A binding site made of exposed strands and a neighboring helix poses two chemical problems: backbone groups need hydrogen-bond partners, and nonpolar side chains need cover from water. The target here, an Lrp/AsnC family transcriptional regulator from an unclassified Chryseobacterium, presented such a site to an antibody Fv. Nothing was tested at the bench; all structures and effects on binding were computed.

Target sequence: MTVFAQIQLKEHQQKALLSFMNEASKISEVMECYHMTGAFDILLKVCVKDMEEYTAVISNKLSNLPFVGTIQSVFVLTEAKRELGYDIQ

Starting Fv: VH: QVQLVQSGAEVKKPGSSVKVSCKASGGDFSYYQIGWVRQAPGQGLEWVGSVIPAYGLINYARKFQGRVTITADKSSNIAYMELTSLRFEDTAVYYCARVSNFVEIDDNPVELHLKVVWGQGTTVTVSS VL: QSALTQPPSASGSPGQSVTISCTGTYNDIGNNDAVSWYQQHAGKVPKLMIFEVSKRPSGVPDRFSGSKSGNTASLTVSGLQAEDEADYYCSSYVFTHNRLVFGGGTKLTVL

Structure prediction before any mutation:
Amino acid sequence: MTVFAQIQLKEHQQKALLSFMNEASKISEVMECYHMTGAFDILLKVCVKDMEEYTAVISNKLSNLPFVGTIQSVFVLTEAKRELGYDIQ
Amino acid sequence: QVQLVQSGAEVKKPGSSVKVSCKASGGDFSYYQIGWVRQAPGQGLEWVGSVIPAYGLINYARKFQGRVTITADKSSNIAYMELTSLRFEDTAVYYCARVSNFVEIDDNPVELHLKVVWGQGTTVTVSS
Amino acid sequence: QSALTQPPSASGSPGQSVTISCTGTYNDIGNNDAVSWYQQHAGKVPKLMIFEVSKRPSGVPDRFSGSKSGNTASLTVSGLQAEDEADYYCSSYVFTHNRLVFGGGTKLTVL
């Protein structure tokens, strides 16, 4: 199960951003971490087995990241055609 | 506060197409799931499909695959649902909805929440 | 797609309690707290009455309550009033399929 976690930080200075991204990259369930421009600050691609595991990742890992404010979750079944811009057979 | 404003009522003939719009105001649009739900007269609510504009992620309910196209214009904050080869059974009110799943970290306990904001509905009537 | 199963009708007299059931799969209801209840009066849009199984939005009377046991969610309307006569729909957000699923609706009649 893939989840895009859209993170709003409490602080928007570059130091807060880099601190968050450094710590987020250490989380094993986090596959990708992007700095975004727009409505939220960080996009995480999170891979978990099920909803119970995702909830545990939020509570035990993401909630402990520096400056984290809010997390909006988008749940995705499959994105193979879009991940690399290639058809995967 | 986000509000979803849909296009006006439509009367269509069988075999034609309809395109319903859904404009978001007062809030973000592109990074949310924009779903489409319909309700035929005297019937329940039924999922049609959705788009997440920023990711280009689209899903269609199996019943509508091949006849529905859901798109979005991120610059204008408008989503569209187009239904082709219209039948009498497609007579319904069509709703758009912005769906979000979120956590507020300062809450104790930390909980995953669901919020749905509905559009006002668009009546589509298919008649000869 | 799994549909949520509701009784087609329910009824009660003023002041009584009525419970409407909503049965789905394990993924629709059993392990899923994204369960909502909507009230719809004739000719009106649906109104959210219960979310996250048992929570009430601001402005919804506390005589509306929700619960869940196994794969069945329940809406209870206590102290039944004439204005409670409406259609009631359960809904679940199925995270593995990224969509809303709905019950077929229950017409509640106040006798």
């Amino acid at each position: 199960m893939t989840v895009f976690a859209q993170i709003q930080l409490k602080e928007h200075q570059q130091k807060a951003l880099l601190s968050f991204m450094n710590e987020a990259s250490k989380i094993s369930e986090v596959m990708e971490c992007y700095h975004m421009t727009g409505a939220f600050d960080i996009l995480l691609k999170v891979c978990v087995k099920d909803m119970e595991e995702y909830t545990a990742v939020i509570s035990n890992k993401l909630s402990n990241l520096p400056f984290v404010g809010t997390i909006q979750s988008v749940f995705v079944l499959t994105e193979a055609k879009r991940e690399l811009g290639y058809d995967i057979q | 506060q986000v509000q979803l404003v849909q296009s006006g009522a439509e009367v269509k003939k069988p075999g034609s197409s309809v395109k319903v719009s859904c404009k978001a105001s007062g809030g973000d649009f592109s990074y949310y799931q924009i779903g489409w739900v319909r309700q035929a007269p005297g019937q329940g609510l039924e999922w049609v499909g959705s788009v997440i504009p920023a990711y280009g992620l689209i899903n269609y309910a199996r019943k509508f695959q091949g006849r529905v196209t859901i798109t979005a214009d991120k610059s204008s904050n408008i989503a569209y649902m187009e239904l082709t080869s219209l039948r009498f059974e497609d007579t319904a009110v069509y709703y758009c909805a912005r769906v979000s799943n979120f956590v507020e970290i300062d809450d104790n306990p930390v909980e995953l929440h669901l919020k749905v904001v509905w559009g006002q509905g668009t009546t589509v009537t298919v008649s000869s | 797609q799994s549909a949520l199963t509701q009784p087609p009708s329910a009824s009660g007299s003023p002041g009584q309690s009525v419970t409407i059931s909503c049965t789905g799969t394990y993924n629709d209801i059993g392990n899923n707290d994204a369960v909502s209840w909507y009230q719809q009066h004739a000719g009106k849009v649906p109104k959210l009455m219960i979310f996250e199984v048992s929570k009430r939005p601001s402005g919804v009377p506390d005589r509306f309550s929700g619960s869940k046991s196994g794969n069945t969610a329940s809406l209870t309307v206590s102290g039944l009033q004439a204005e409670d006569e409406a259609d009631y729909y359960c809904s679940s957000y199925v995270f593995t399929h990224n969509r809303l699923v709905f019950g077929g609706g229950t017409k509640l009649t106040v006798l």

Numbering runs sequentially along each chain. Each mutant was built on, and compared with, the best design so far, called the template.

## Mutant 1

Heavy-chain Y31F/E104A/D106N lowered predicted binding and was set aside. Heavy-chain Y31 had lain against target Q6, M36 and F40, E104 had grazed target G69 and T70, and D106 had formed a salt bridge with target K10. Removing that charge pair may have been costly, but the mutant could not be placed reliably, so the cause remained open.

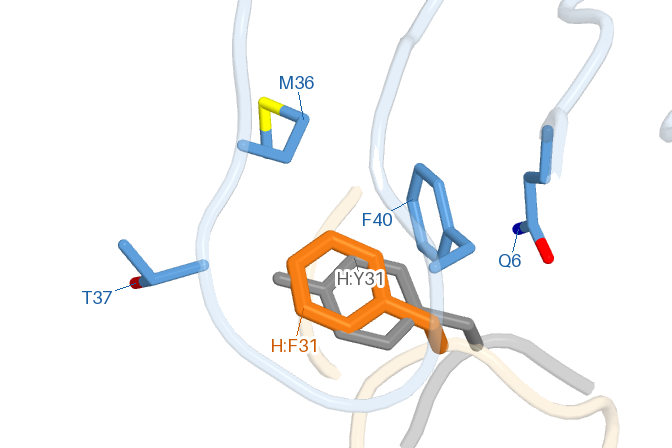
Heavy-chain Y31F near target Q6, M36, T37 and F40, with the old side chain gray, the new one orange and target residues blue. Throughout, dashed lines are the polar contacts of just the one model drawn; the text follows the consensus of the predictions, so the two can differ.

## Mutant 2

With heavy-chain L112F, predicted affinity rose sharply, and the mutant became the template. In CDR-H3, the leucine had reached only target M51, whereas phenylalanine also met Y54, T55 and I58. The broad ring probably buried more of this largely nonpolar helical face, outweighing lost packing against target F75 elsewhere.

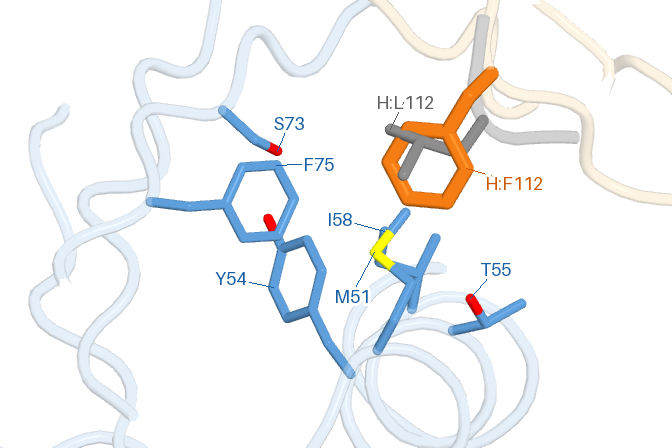
Heavy-chain L112F beside target M51, Y54, T55, I58, S73 and F75.

## Mutant 3

After heavy-chain D28I/F112A, the modelled interface was far less stable, and the template stood. No dependable structure emerged. Heavy-chain D28 had merely brushed target A39, so the likelier cause was replacing the helix-covering ring with a methyl group.

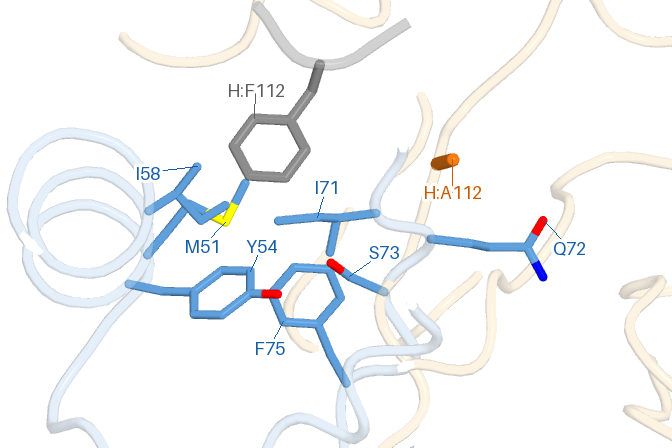
Heavy-chain F112A, overlaid on the template's pose, near target M51, Y54, I58 and F75.

## Mutant 4

The heavy-chain Y55H mutant was predicted to engage the target more weakly and was dropped. Like tyrosine, this CDR-H2 histidine lay against target F4, L43 and V74 and hydrogen-bonded to Q6, although heavy-chain E104 lost its packing with target T70. A smaller, more polar ring may have covered the nonpolar patch less well.

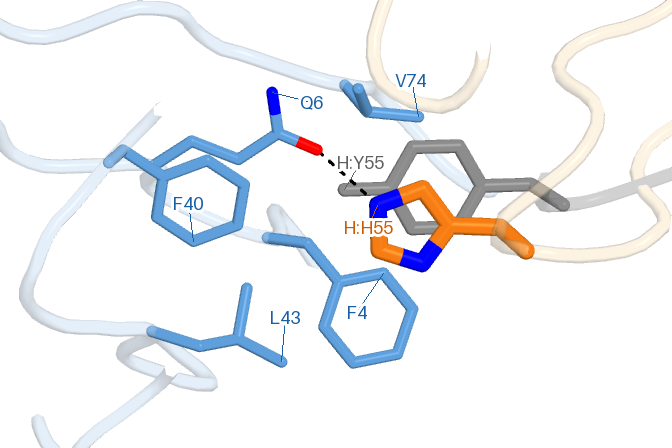
Heavy-chain Y55H among target F4, Q6, F40, L43 and V74.

## Mutant 5

After heavy-chain Y55V/F112I, the binder was expected to hold far more loosely than the template, which was kept. Its placement was uncertain. Both aromatic rings had given way to β-branched side chains, suggesting that hydrophobicity could not replace their reach and shape, though the two effects were not separated.

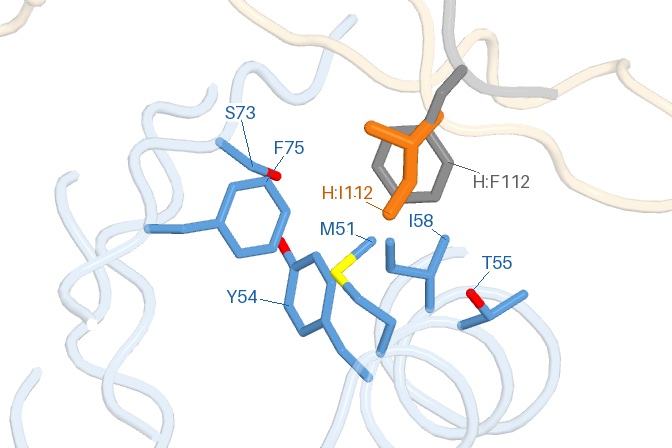
Heavy-chain F112I near target M51, Y54, T55 and I58.

## Mutant 6

Heavy-chain I52Y/E104T/F112S sent predicted binding steeply downward and was rejected. Heavy-chain Y52 still met target V74, and T104 only skimmed target G69 and T70. The small, polar heavy-chain S112 made no lasting contact, and the Fv shifted. Uncovering the helix was a plausible contributor.

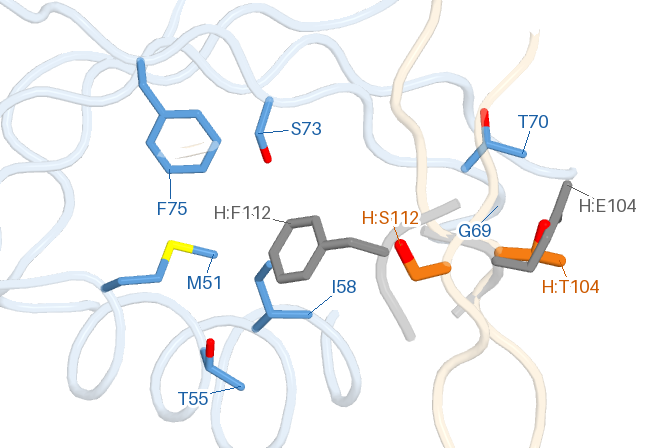
Heavy-chain F112S/E104T near target M51, T55, I58, G69 and T70.

## Mutant 7

With heavy-chain Y31F/Y55T/E104L, computed affinity fell sharply, leaving the template unchanged. No trustworthy arrangement was found. Threonine at heavy-chain 55 was probably too short both to cover target F4, L43 and V74 and to reach Q6, but the other substitutions could also have contributed.

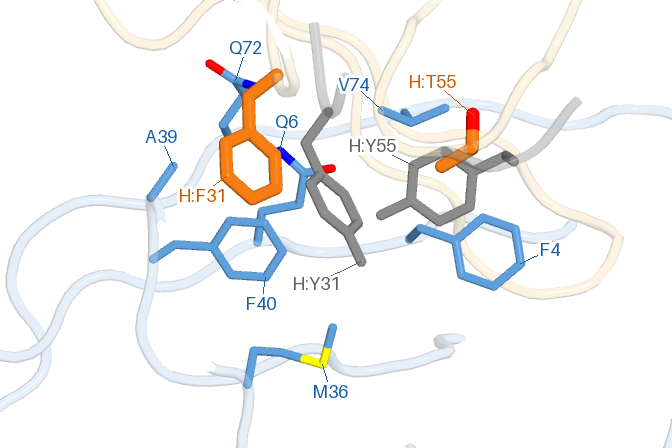
Heavy-chain Y31F/Y55T, overlaid on the template's pose, near target F4, Q6, M36, F40 and V74.

## Mutant 8

Heavy-chain L57Y made the modelled interface less stable and was not retained. Leucine had nestled against target V76, while tyrosine only grazed F75 and V76. The rigid ring apparently fitted this small nonpolar spot less closely.

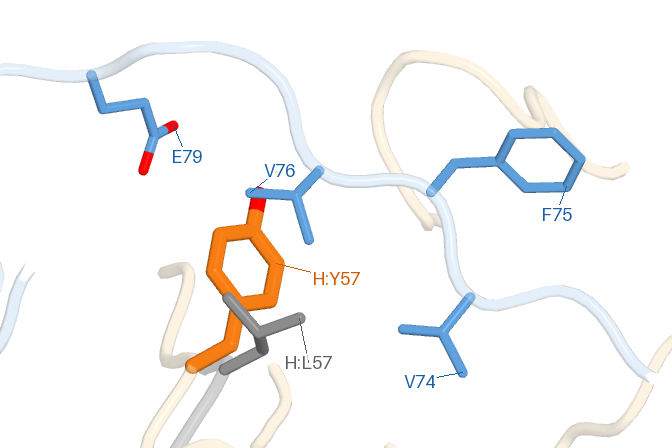
Heavy-chain L57Y beside target V74, F75, V76 and E79.

## Mutant 9

With heavy-chain D28F/N101T and light-chain H97L, predicted engagement faded, and the template stayed. Heavy-chain F28 gained packing with target G38 and A39, and T101 hydrogen-bonded to the backbone of target S73. However, light-chain L97 met target L77 less fully than histidine had, and heavy-chain F112 lost target T55. These mixed changes identified no single cause.

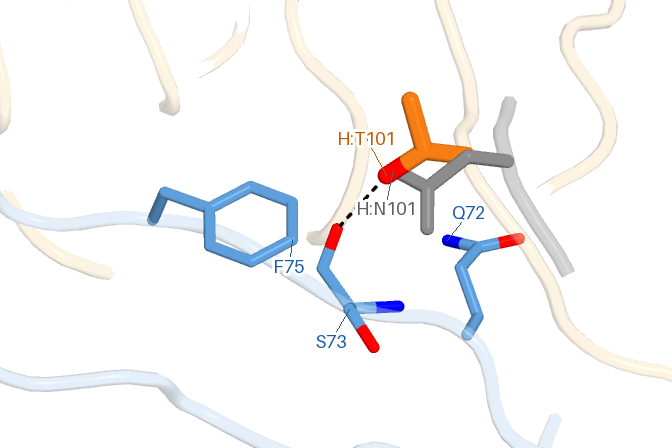
Heavy-chain N101T beside target Q72, S73 and F75.

## Mutant 10

After heavy-chain G56D/F102S, the binder was predicted to hold more tightly, and both substitutions were carried forward. Heavy-chain 56 made no persistent contact before or after, and S102 brushed target I71 where phenylalanine had brushed I71 and Q72. Nearby, heavy-chain N101 gained a backbone hydrogen bond to target Q72, and V110 reached target T55 and S59 as F112 left T55. Shedding a little-used ring may have let CDR-H3 settle, although G56D was never tested alone.

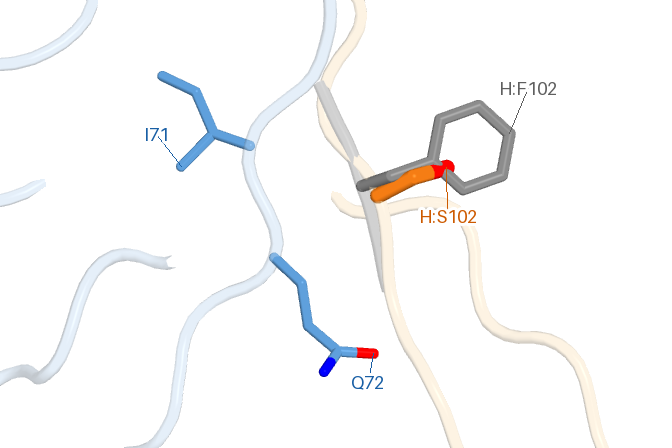
Heavy-chain F102S beside target I71 and Q72.

## Mutant 11

Heavy-chain S102L with light-chain H97D greatly reduced predicted binding and was discarded. The leucine added packing with target T70 and Q72, but heavy-chain N101 traded its existing bonds to target Q72 and S73 for a backbone pairing with S73. Light-chain D97 retained little contact with target L77. Bulk in the loop, or charge beside a nonpolar side chain, could have been responsible.

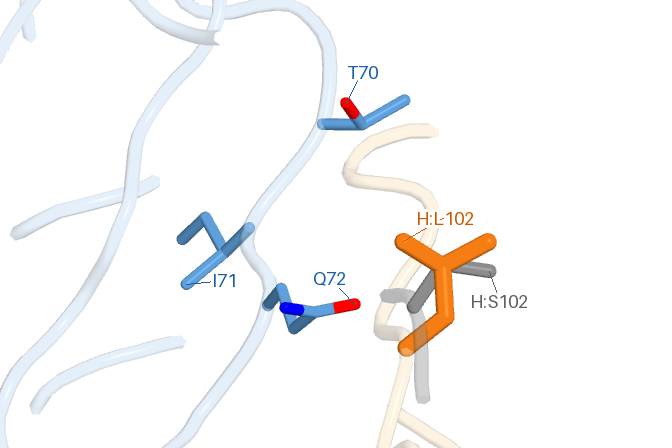
Heavy-chain S102L beside target T70, I71 and Q72.

## Mutant 12

With heavy-chain L57M/N59R, expected affinity dropped steeply, and neither was kept. Methionine preserved the contact with target V76, while arginine, replacing an asparagine with no stable contact, approached target L77 and E79 without forming a salt bridge. Heavy-chain N101 lost its bond to target Q72. These modest changes did not explain so large a decline.

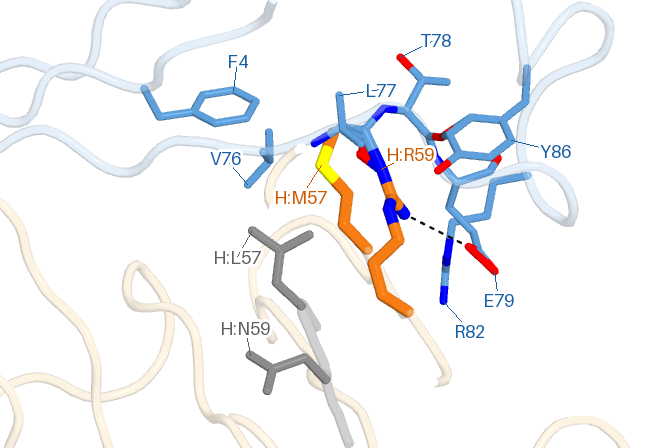
Heavy-chain L57M/N59R near target F4, V76, L77 and E79.

## Mutant 13

Heavy-chain D28I/I58L/V103Y left the computed interface much less stable, so the template remained. Heavy-chain I28 lost target A39, and heavy-chain 58 stayed out of contact. Heavy-chain Y103 kept valine's packing with target I58 and backbone pairing with I71. Its bulk may nonetheless have disturbed the loop, since heavy-chain N101 lost its bond to target Q72 and V110 left target T55.

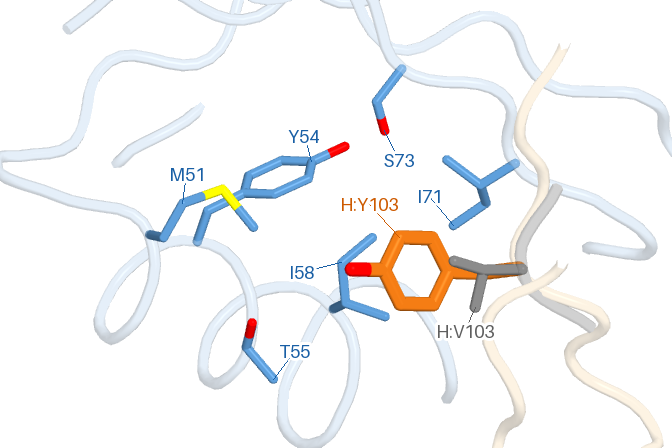
Heavy-chain V103Y near target Y54, T55, I58 and I71.

## Mutant 14

The heavy-chain N101R/F112L mutant's predicted engagement weakened greatly, and it was abandoned. It could not be positioned with confidence. Leucine at heavy-chain 112 had already compared poorly with phenylalanine, and the long arginine may also have disrupted asparagine's hydrogen bonds to target Q72 and S73.

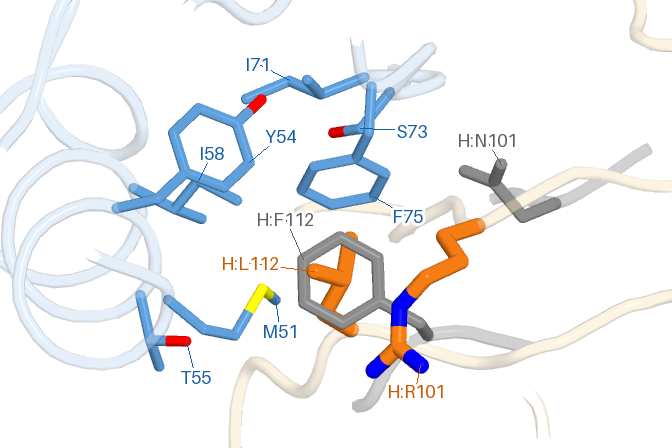
Heavy-chain F112L/N101R near target M51, Y54, I58, S73 and F75.

## Mutant 15

After heavy-chain Y32V/E104Y and light-chain F95W, the binder was modelled to grip more tightly, and this became the template. Heavy-chain V32 gave up most of tyrosine's contact with target Q72, while Y104 rested on target T70, which glutamate had only skimmed. Light-chain W95 covered target M51 and F75, as phenylalanine had. The larger rings may have buried more surface, but no substitution could be credited individually.

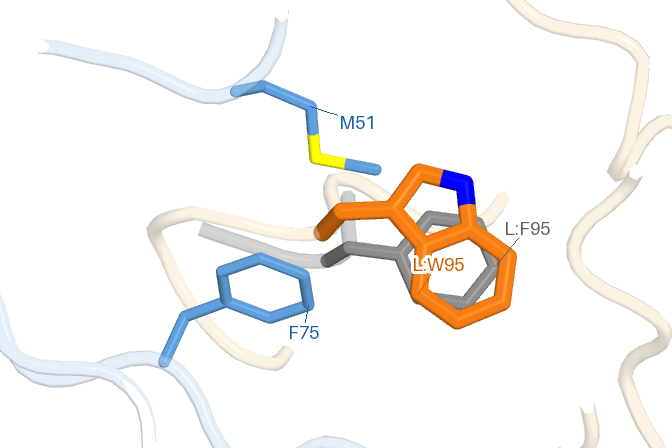
Light-chain F95W against target M51 and F75.

## Mutant 16

Heavy-chain N101H with light-chain N31D/N32H drove predicted binding far down and was not adopted. Neither light-chain position held a steady contact before or after. Heavy-chain H101 paired with the backbone of target S73 and met F75 but lost Q72, while heavy-chain V110 came away from target T55, I58 and S59. The ring may have pried CDR-H3 off the helix.

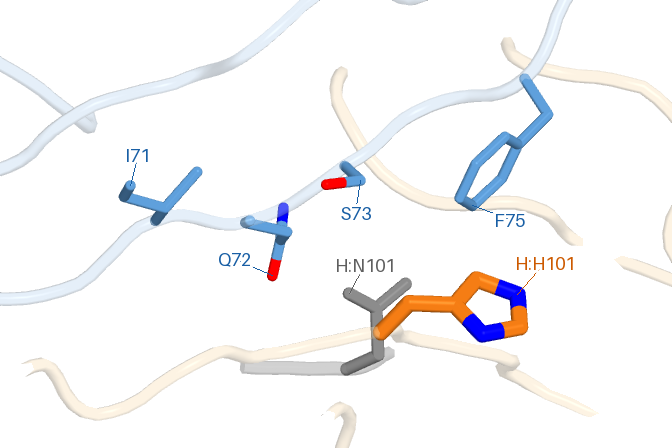
Heavy-chain N101H beside target I71, Q72, S73 and F75.

## The resulting design

Mutant 15 was the best design, with a confidently modelled interface and predicted binding far above the start. It carried heavy-chain Y32V/G56D/F102S/E104Y/L112F and light-chain F95W.

Final Fv: VH: QVQLVQSGAEVKKPGSSVKVSCKASGGDFSYVQIGWVRQAPGQGLEWVGSVIPAYDLINYARKFQGRVTITADKSSNIAYMELTSLRFEDTAVYYCARVSNSVYIDDNPVEFHLKVVWGQGTTVTVSS VL: QSALTQPPSASGSPGQSVTISCTGTYNDIGNNDAVSWYQQHAGKVPKLMIFEVSKRPSGVPDRFSGSKSGNTASLTVSGLQAEDEADYYCSSYVWTHNRLVFGGGTKLTVL

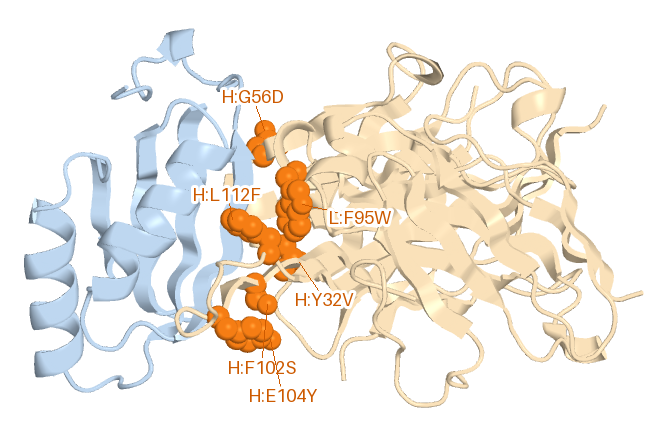
The final complex, with the target pale blue, the binder pale orange and side chains that differ from the start as orange spheres.

## What the target asked of a binder

The predictions favored aromatic cover for the nonpolar patches. Single substitutions supported phenylalanine at heavy-chain 112, over target M51, Y54 and I58, and tyrosine at heavy-chain 55, over target F4, L43 and V74 with a hydrogen bond to Q6. Target V76 was better served by leucine than tyrosine at heavy-chain 57.

Along the target strand, the favored design used heavy-chain N101 to hydrogen-bond with Q72 and S73, and the backbones of heavy-chain V103 and I105 to pair with target I71 and G69. Less directly supported were a small residue at heavy-chain 102, rings at heavy-chain 31 and 104 and light-chain 95, and the salt bridge from heavy-chain D106 to target K10.

The predictions argued against shrinking heavy-chain 55 or 112 and, more tentatively, against added bulk at heavy-chain 101 to 103 or an acidic side chain beside target L77.